Student: The target is Regulatory-associated protein of mTOR-like, from Bilateria, possibly just one domain of it: MGPPHSGAHRFRALDLLERFLDLGPWAVSLALSVGIFPYVLKLLQSSARELRPLLVFIWAKILAVDSSCQADLVKDNGHKYFLSVLADSYMPAEHRTMAVFILAVIVNSYTTGQARCSNTVHAVGVGLEVPETISKF

The starting nanobody, numbered sequentially along its chain, is: QVQLVESGGGLVQAGGSLRLSCGASGTIFGIILMGWYRQASGKQRELVASIFKEALTWYADSVKGRFTISRDNAKNTVYLQMNSLKPEDTAVYYCKASAFRGGSLYDYWGQGTQVTVSS

Backbone model:
């Protein structure tokens, strides 16, 4: 499934993916096994603001199941996408909180690799509440 | 009533440098993001730089390579080192902090400090 050229097609594809991933961690694992990863990574280069809530949700789900995916995210400077989401006061608090979770996973992996500290708490739930993970920063 | 307080603004010649500082008048727990915004006369406020914890930074294209954001978590203080200043950097600079407390995000703003760069 290639990337669509129009915003409407991309929005529909991501919306369907979001609904699928929301079924549970097994759905996230299955989606990764069939090759959605390059697609959702490439879309972080998009300037379309309407995709931000969908991409934040999708990436939060991916990192909750497989935090090693943060390595490819950082390699492409994808963390800057989520910094922009968190800095946006007009973004709904739910999506800003998901951005905090994504950034926390990145920072913890970076810190763990350099300092060998590993007291990371991963969010595992659907519905996305990560206050305990965030409060440890 | 905790507020952010900026300092370090002023008048400087083009090519010069200034260092802005921002701290709280009291204690704010749970600060995860700090940043600097600026607003030139007649324009919208824009994000200049932000820092997540002490590690992940973001810069507007117009300031990359000239401005550096840094943070002292022990004091909950954020700094903006501004080098190679240009007249177009003239603006009121605002500090912002985002804190995560009790499952909610809270944004705190400073009152602003004027930076004027003369040619």
């Amino acid at each position: 499934m290639g990337p669509p050229h129009s915003g409407a097609h991309r929005f529909r594809a991501l919306d369907l993916l979001e609904r699928f991933l929301d079924l549970g961690p097994w759905a996230v694992s299955l989606a990764l096994s069939v090759g959605i990863f390059p697609y959702v990574l490439k879309l972080l280069q998009s300037s379309a603001r309407e995709l931000r809530p969908l991409l934040v949700f999708i990436w939060a789900k991916i990192l909750a199941v497989d935090s090693s995916c943060q390595a490819d995210l950082v390699k492409d400077n994808g963390h800057k996408y989520f910094l922009s989401v968190l800095a946006d006061s007009y973004m709904p608090a739910e999506h800003r909180t998901m951005a905090v979770f994504i950034l926390a996973v990145i920072v913890n992996s970076y810190t763990t690799g350099q300092a060998r500290c590993s007291n990371t708490v991963h969010a595992v739930g659907v519905g996305l509440e990560v206050p305990e993970t965030i409060s440890k920063f | 009533q905790v507020q952010l307080v900026e300092s370090g603004g002023g008048l400087v010649q083009a090519g010069g440098s200034l260092r802005l500082s921002c701290g709280a008048s009291g204690t704010i727990f749970g600060i995860i993001l700090m940043g600097w915004y600026r607003q030139a006369s007649g324009k919208q406020r824009e994000l200049v730089a932000s820092i997540f914890k002490e590690a992940l930074t973001w810069y507007a294209d117009s300031v990359k390579g000239r401005f550096t954001i840094s943070r002292d978590n022990a004091k909950n203080t954020v700094y903006l080192q501004m080098n190679s200043l240009k007249p177009e950097d003239t603006a009121v600079y605002y500090c912002k902090a985002s804190a995560f407390r009790g499952g909610s995000l809270y944004d705190y703003w400073g009152q602003g400090t004027q930076v004027t760069v003369s040619s």

Tutor: All the structures and binding outcomes here come from calculation, and none is measured.

Student: What does D107E do in the binder's CDR3?

Tutor: It is predicted to weaken binding greatly. Asp107 forms a hydrogen bond with the target's Ser89 and a salt bridge with its Arg96. Glutamate keeps the charge and adds a methylene, but the mutant cannot be placed reliably on the target, so the cause is unclear.

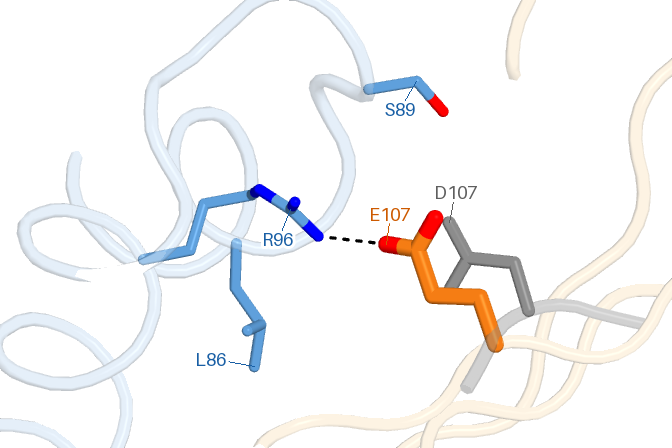
D107E near the target's Leu86, Ser89 and Arg96, with the old side chain gray, the new one orange and target residues blue. In every panel, a dashed line is a polar contact in that particular model; the text counts only contacts that most of the models share.

Student: What about L33E in CDR1, with S98T and F100L in CDR3?

Tutor: Predicted binding is much weaker. Leu33 lies against the target's Leu86 and Ala87, while glutamate keeps only Leu86. Phe100 rests on the target's Thr97, Pro131 and Ile134, whereas leucine just grazes Val100. Position 98 brushes the target's Arg96 either way. The binder also shifts, losing its hydrogen bonds from Lys96 and Asp107. Reduced nonpolar packing may be responsible, but no single change can be blamed.

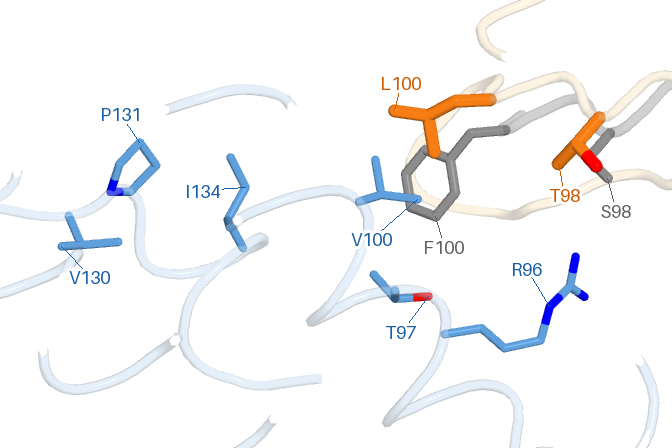
F100L and S98T, with target residues including Arg96, Thr97, Val100, Pro131 and Ile134.

Student: And W58D, in CDR2?

Tutor: That is favored by the calculation, and the mutant becomes the parent sequence. Tryptophan lies against the target's Lys80 and Leu83, while aspartate retains only Lys80. A small acidic group may suit the positively charged lysine better than a bulky ring does, although no salt bridge appears in this structure.

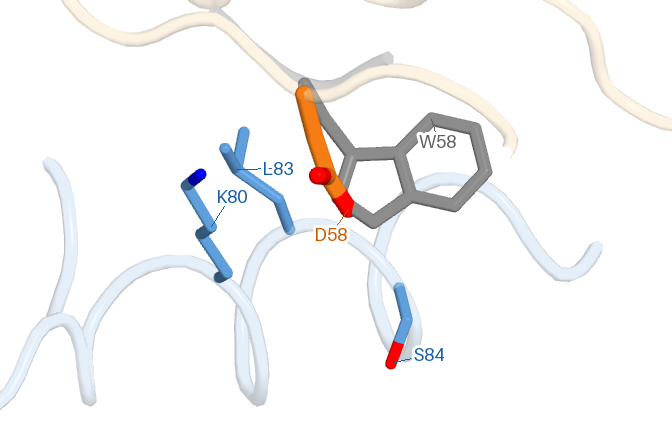
W58D beside the target's Lys80, Leu83 and Ser84.

Student: How does L56Q, in the same loop, fare?

Tutor: It is strongly disfavored by the calculation. Leu56 nestles among the target's His79, Leu103, Ile106 and Val107, and with glutamine no dependable binding arrangement emerges. That largely hydrophobic patch probably offers a polar amide little in return for the water it must shed.

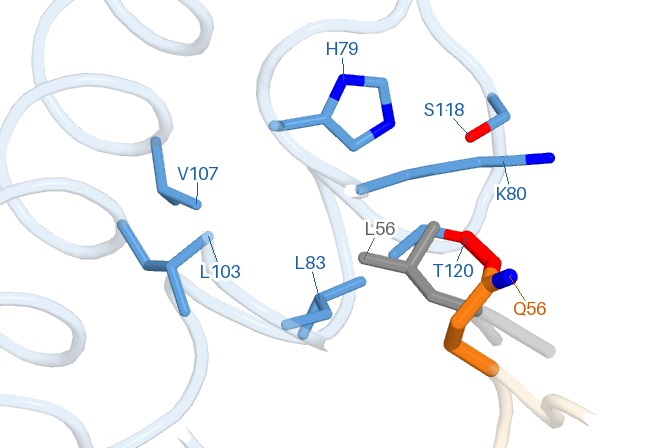
L56Q, with target residues including His79, Leu83, Leu103 and Val107.

Student: What happens next door, with A55S?

Tutor: Predicted binding is essentially unchanged, and the parent sequence stays. Alanine and serine both only skim the target's Val107, so the added hydroxyl seems to have little to gain or disrupt.

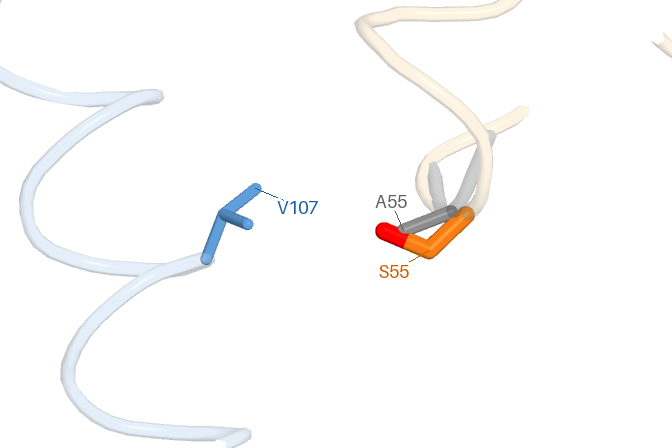
A55S beside the target's Val107.

Student: Suppose L33W, F100S and L105Y come together.

Tutor: They are computed to be highly unfavorable. In the parent sequence, Leu33 contacts the target's Leu86 and Ala87, Phe100 its Thr97, Val100, Val130 and Pro131, and Leu105 in CDR3 its Leu86 and Arg96. The mutant's placement is too uncertain to assign new contacts. The larger rings might crowd the interface, and serine gives up nonpolar surface, but these effects cannot be separated.

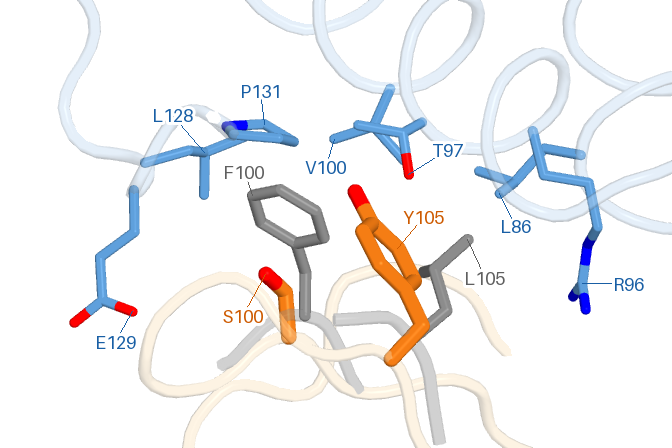
L105Y and F100S, with the mutant overlaid on the earlier design's pose, near target residues including Leu86, Arg96, Thr97 and Val100.

Student: What of E54T in CDR2, with S98I and L105I?

Tutor: These are predicted to improve binding, and all three are carried into the parent sequence. Position 54 has no lasting target contact before or after. Ser98, which by this stage hydrogen-bonds to the target's Arg96, becomes an isoleucine lying against Leu86. Position 105 gives up Leu86 but stays against Arg96.

Meanwhile, the binder's Tyr37 loses its hydrogen bond to the backbone of the target's Ala87, and its Lys96 and Asp107 lose theirs to Ser89. New hydrophobic packing may outweigh those losses, though no one change can take the credit.

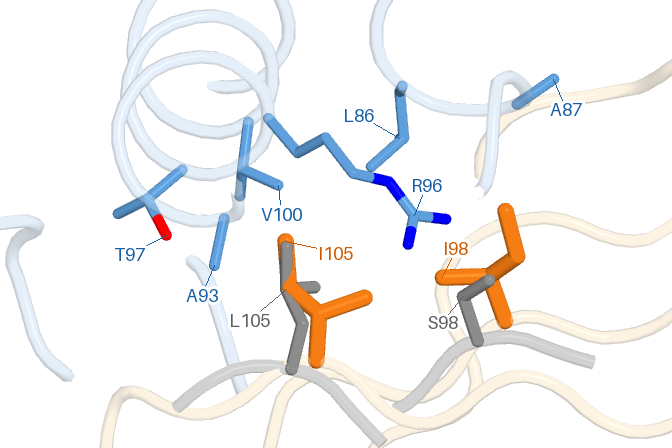
L105I and S98I, with target residues including Leu86, Ala93, Arg96 and Val100.

Student: How about K53P and T57A in CDR2, plus G103S in CDR3?

Tutor: Predicted binding is far weaker. Position 53 makes no stable target contact with either side chain. Thr57 brushes the target's His79, Lys80 and Leu83, and Gly103 its Thr97, and these light contacts disappear.

The binder moves, so that Asp58 gains a salt bridge with the target's Lys80 and contact with Leu83. However, the binder's Leu33 leaves Ala87, Phe52 leaves Leu86 and Leu56 leaves His79. Adding proline and removing glycine both restrict the backbone, which might reshape the loops.

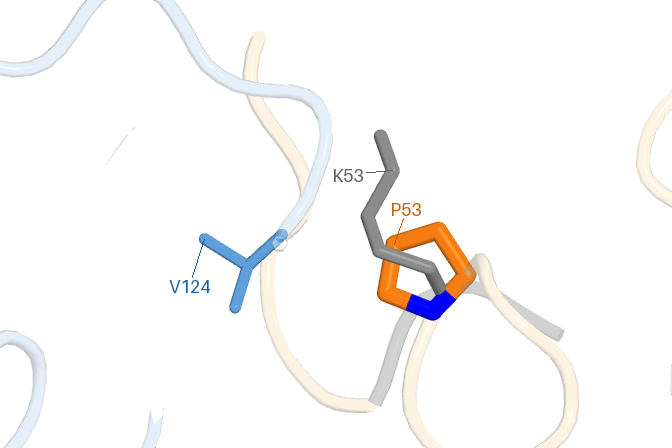
K53P near the target's Val124, with the old binder overlaid on the new pose.

Student: And T57A and G103S with I32L, in CDR1?

Tutor: That mutant is disfavored too, though less severely. Leu32 sits on the target's Val100 just as isoleucine does, and Ala57 keeps threonine's light contacts. Ser103 loses glycine's faint contact with the target's Thr97. Such small differences do not explain the result well.

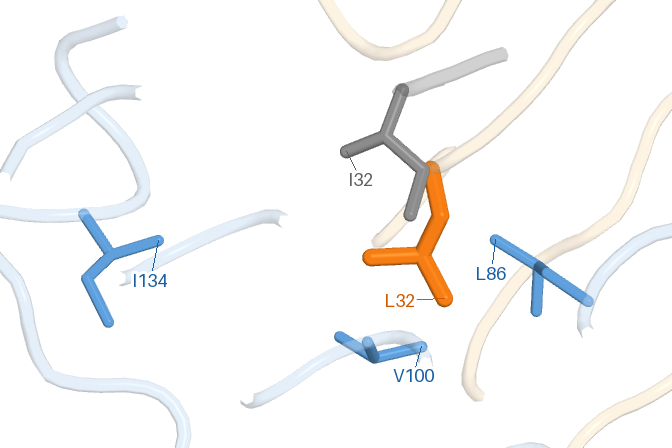
I32L, with the target's Leu86, Val100 and Ile134.

Student: What does G103S do alone?

Tutor: It is predicted to impair binding, so it may contribute in both preceding mutants. The slight contact with the target's Thr97 goes again. Elsewhere, the binder's Ile32 reaches Leu86, Phe52 reaches Val100 and Asp58 forms a salt bridge with Lys80, while its Lys96 is no longer near the target's like-charged Arg96. Those shifts look helpful and leave the outcome unexplained. Perhaps the loop needs a backbone shape that glycine adopts more easily.

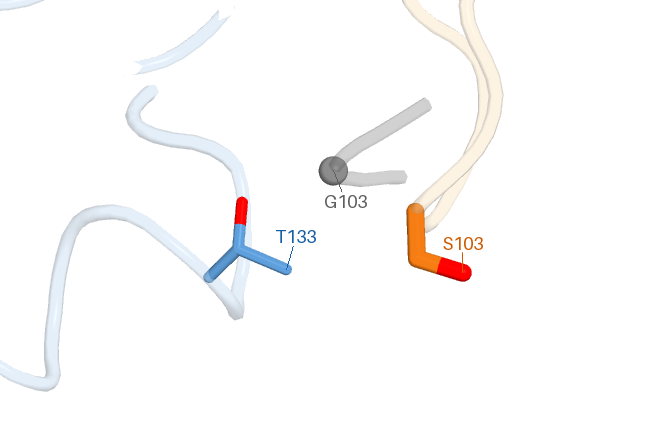
G103S near the target's Thr133.

Student: What if F29D, in CDR1, joins I32L and K53P?

Tutor: The combination is computed to be unfavorable. Neither residue at 29 stays in contact with the target. Leu32 keeps the target's Val100 and adds Thr120, and Pro53 now meets Val121. Added contacts do not account for the decline, which could arise within the binder's own loops.

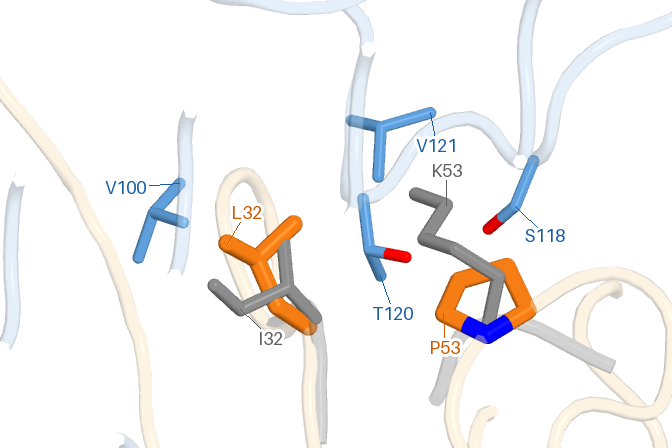
I32L and K53P near the target's Val100, Ser118, Thr120 and Val121, with the old binder overlaid on the new pose.

Student: What about A55G?

Tutor: It is predicted to weaken binding. Position 55 has no persistent target contact in this parent sequence or the mutant. The binder's Ile32 gains Leu86 and Thr54 gains Val107, but Leu56 loses Ile106. Since serine is tolerated here earlier, glycine's extra flexibility may unsettle the loop that presents Leu56.

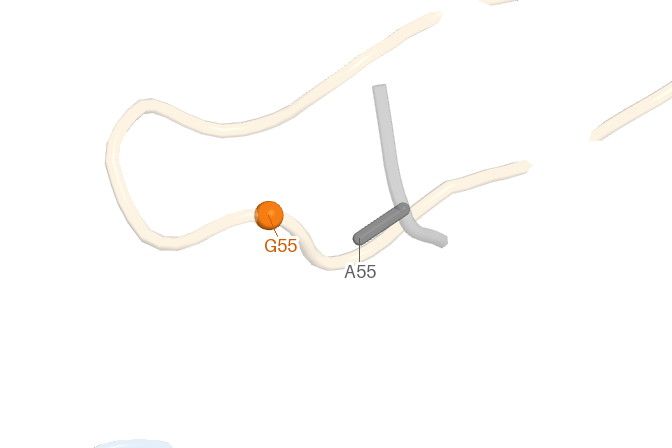
A55G, with no target residue close enough to be drawn.

Student: And S50K, at the start of CDR2?

Tutor: The calculation disfavors it heavily. Serine only grazes the target's Leu83, while lysine lies against it and hydrogen-bonds to Ser84. The new contacts do not explain the loss. A long, charged side chain may be costly to accommodate beside that leucine.

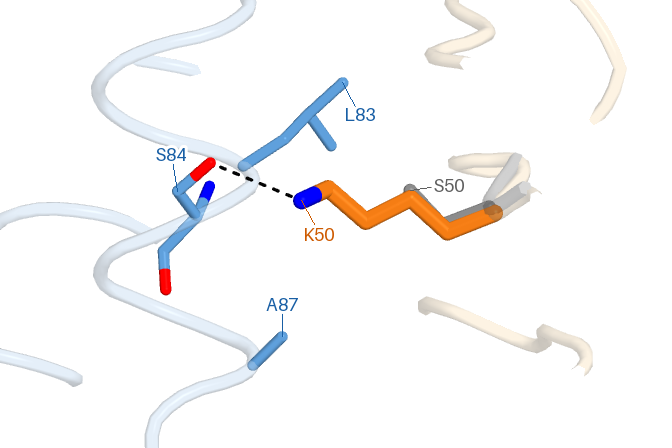
S50K, with the target's Leu83, Ser84 and Ala87.

Student: How do I32L, L33I and F52I fare together?

Tutor: They are predicted to impair binding sharply. Phe52 spans the target's Leu83, Leu86, Leu103, Ala104 and Val107, but isoleucine reaches only Leu103 and Val107. Ile33 keeps the target's Leu86 and loses Ala87, and the binder's Leu56 comes off Val107. Leu32 adds the target's Ile134 to Val100. All these side chains remain hydrophobic, so size and shape probably matter. The lost ring is a plausible cause, but it is not tested alone.

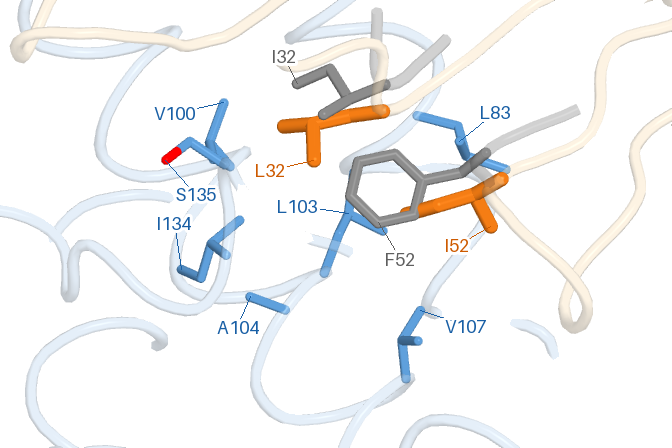
F52I and I32L, with target residues including Leu83, Val100, Leu103, Val107 and Ile134.

Student: What about I31K in CDR1, with F100L and D107E?

Tutor: Predicted binding is weaker. Position 31 forms no regular target contact either way. Leu100 keeps the target's Val100 but loses phenylalanine's contact with Thr97. Glu107 retains the salt bridge to the target's Arg96 and adds a hydrogen bond to Ser89, so glutamate can fit here in this background. The binder's Ile32 also gains Leu86, and Phe52 gains Val100. The smaller side chain at 100 may contribute to the decline, but the cause is unresolved.

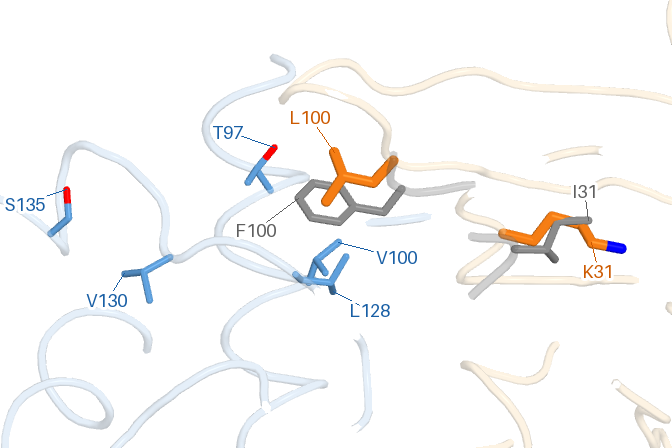
F100L and I31K, with target residues including Thr97, Val100, Leu128 and Val130.

Student: Which design comes out best overall?

Tutor: The one carrying E54T, W58D, S98I and L105I. Its predicted binding is stronger than the starting nanobody's, with moderate confidence in the modelled interface.

Its sequence is: QVQLVESGGGLVQAGGSLRLSCGASGTIFGIILMGWYRQASGKQRELVASIFKTALTDYADSVKGRFTISRDNAKNTVYLQMNSLKPEDTAVYYCKAIAFRGGSIYDYWGQGTQVTVSS

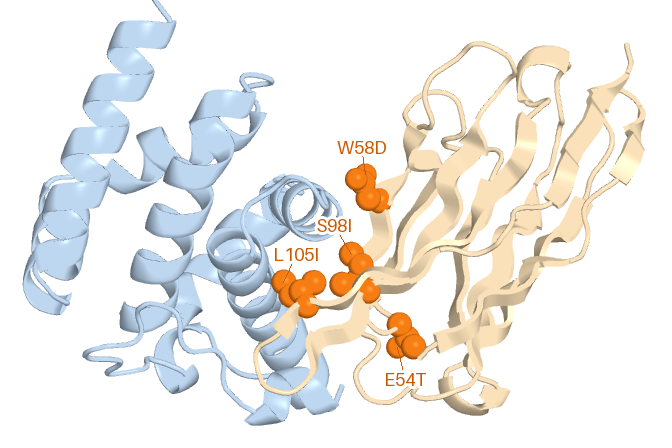
The final complex, with the target pale blue, the binder pale orange and side chains that differ from the start as orange spheres.

Student: So what does this target want from a binder?

Tutor: The predictions favor well-fitted nonpolar side chains on its helices. That means an aromatic Phe52 across the target's Leu83, Leu86, Leu103, Ala104 and Val107, and an aliphatic Leu56 against His79, Leu103, Ile106 and Val107. The binder's Leu33 and Ile98 cover Leu86, while its Ile32 and Phe100 cover Val100, though those four are only varied in combinations.

At the target's basic residues, they favor the binder's Asp58 beside Lys80, and Asp107 paired with Arg96, with Ile105 alongside. The binder's Lys96 hydrogen-bonds to the backbone of the target's Ala87.

They favor keeping binder position 50 small, 55 as alanine or serine, and 103 as glycine. The changes to avoid are glutamine at 56, lysine at 50, glycine at 55, serine at 103 and glutamate at 107, and probably smaller side chains at 52 or 100.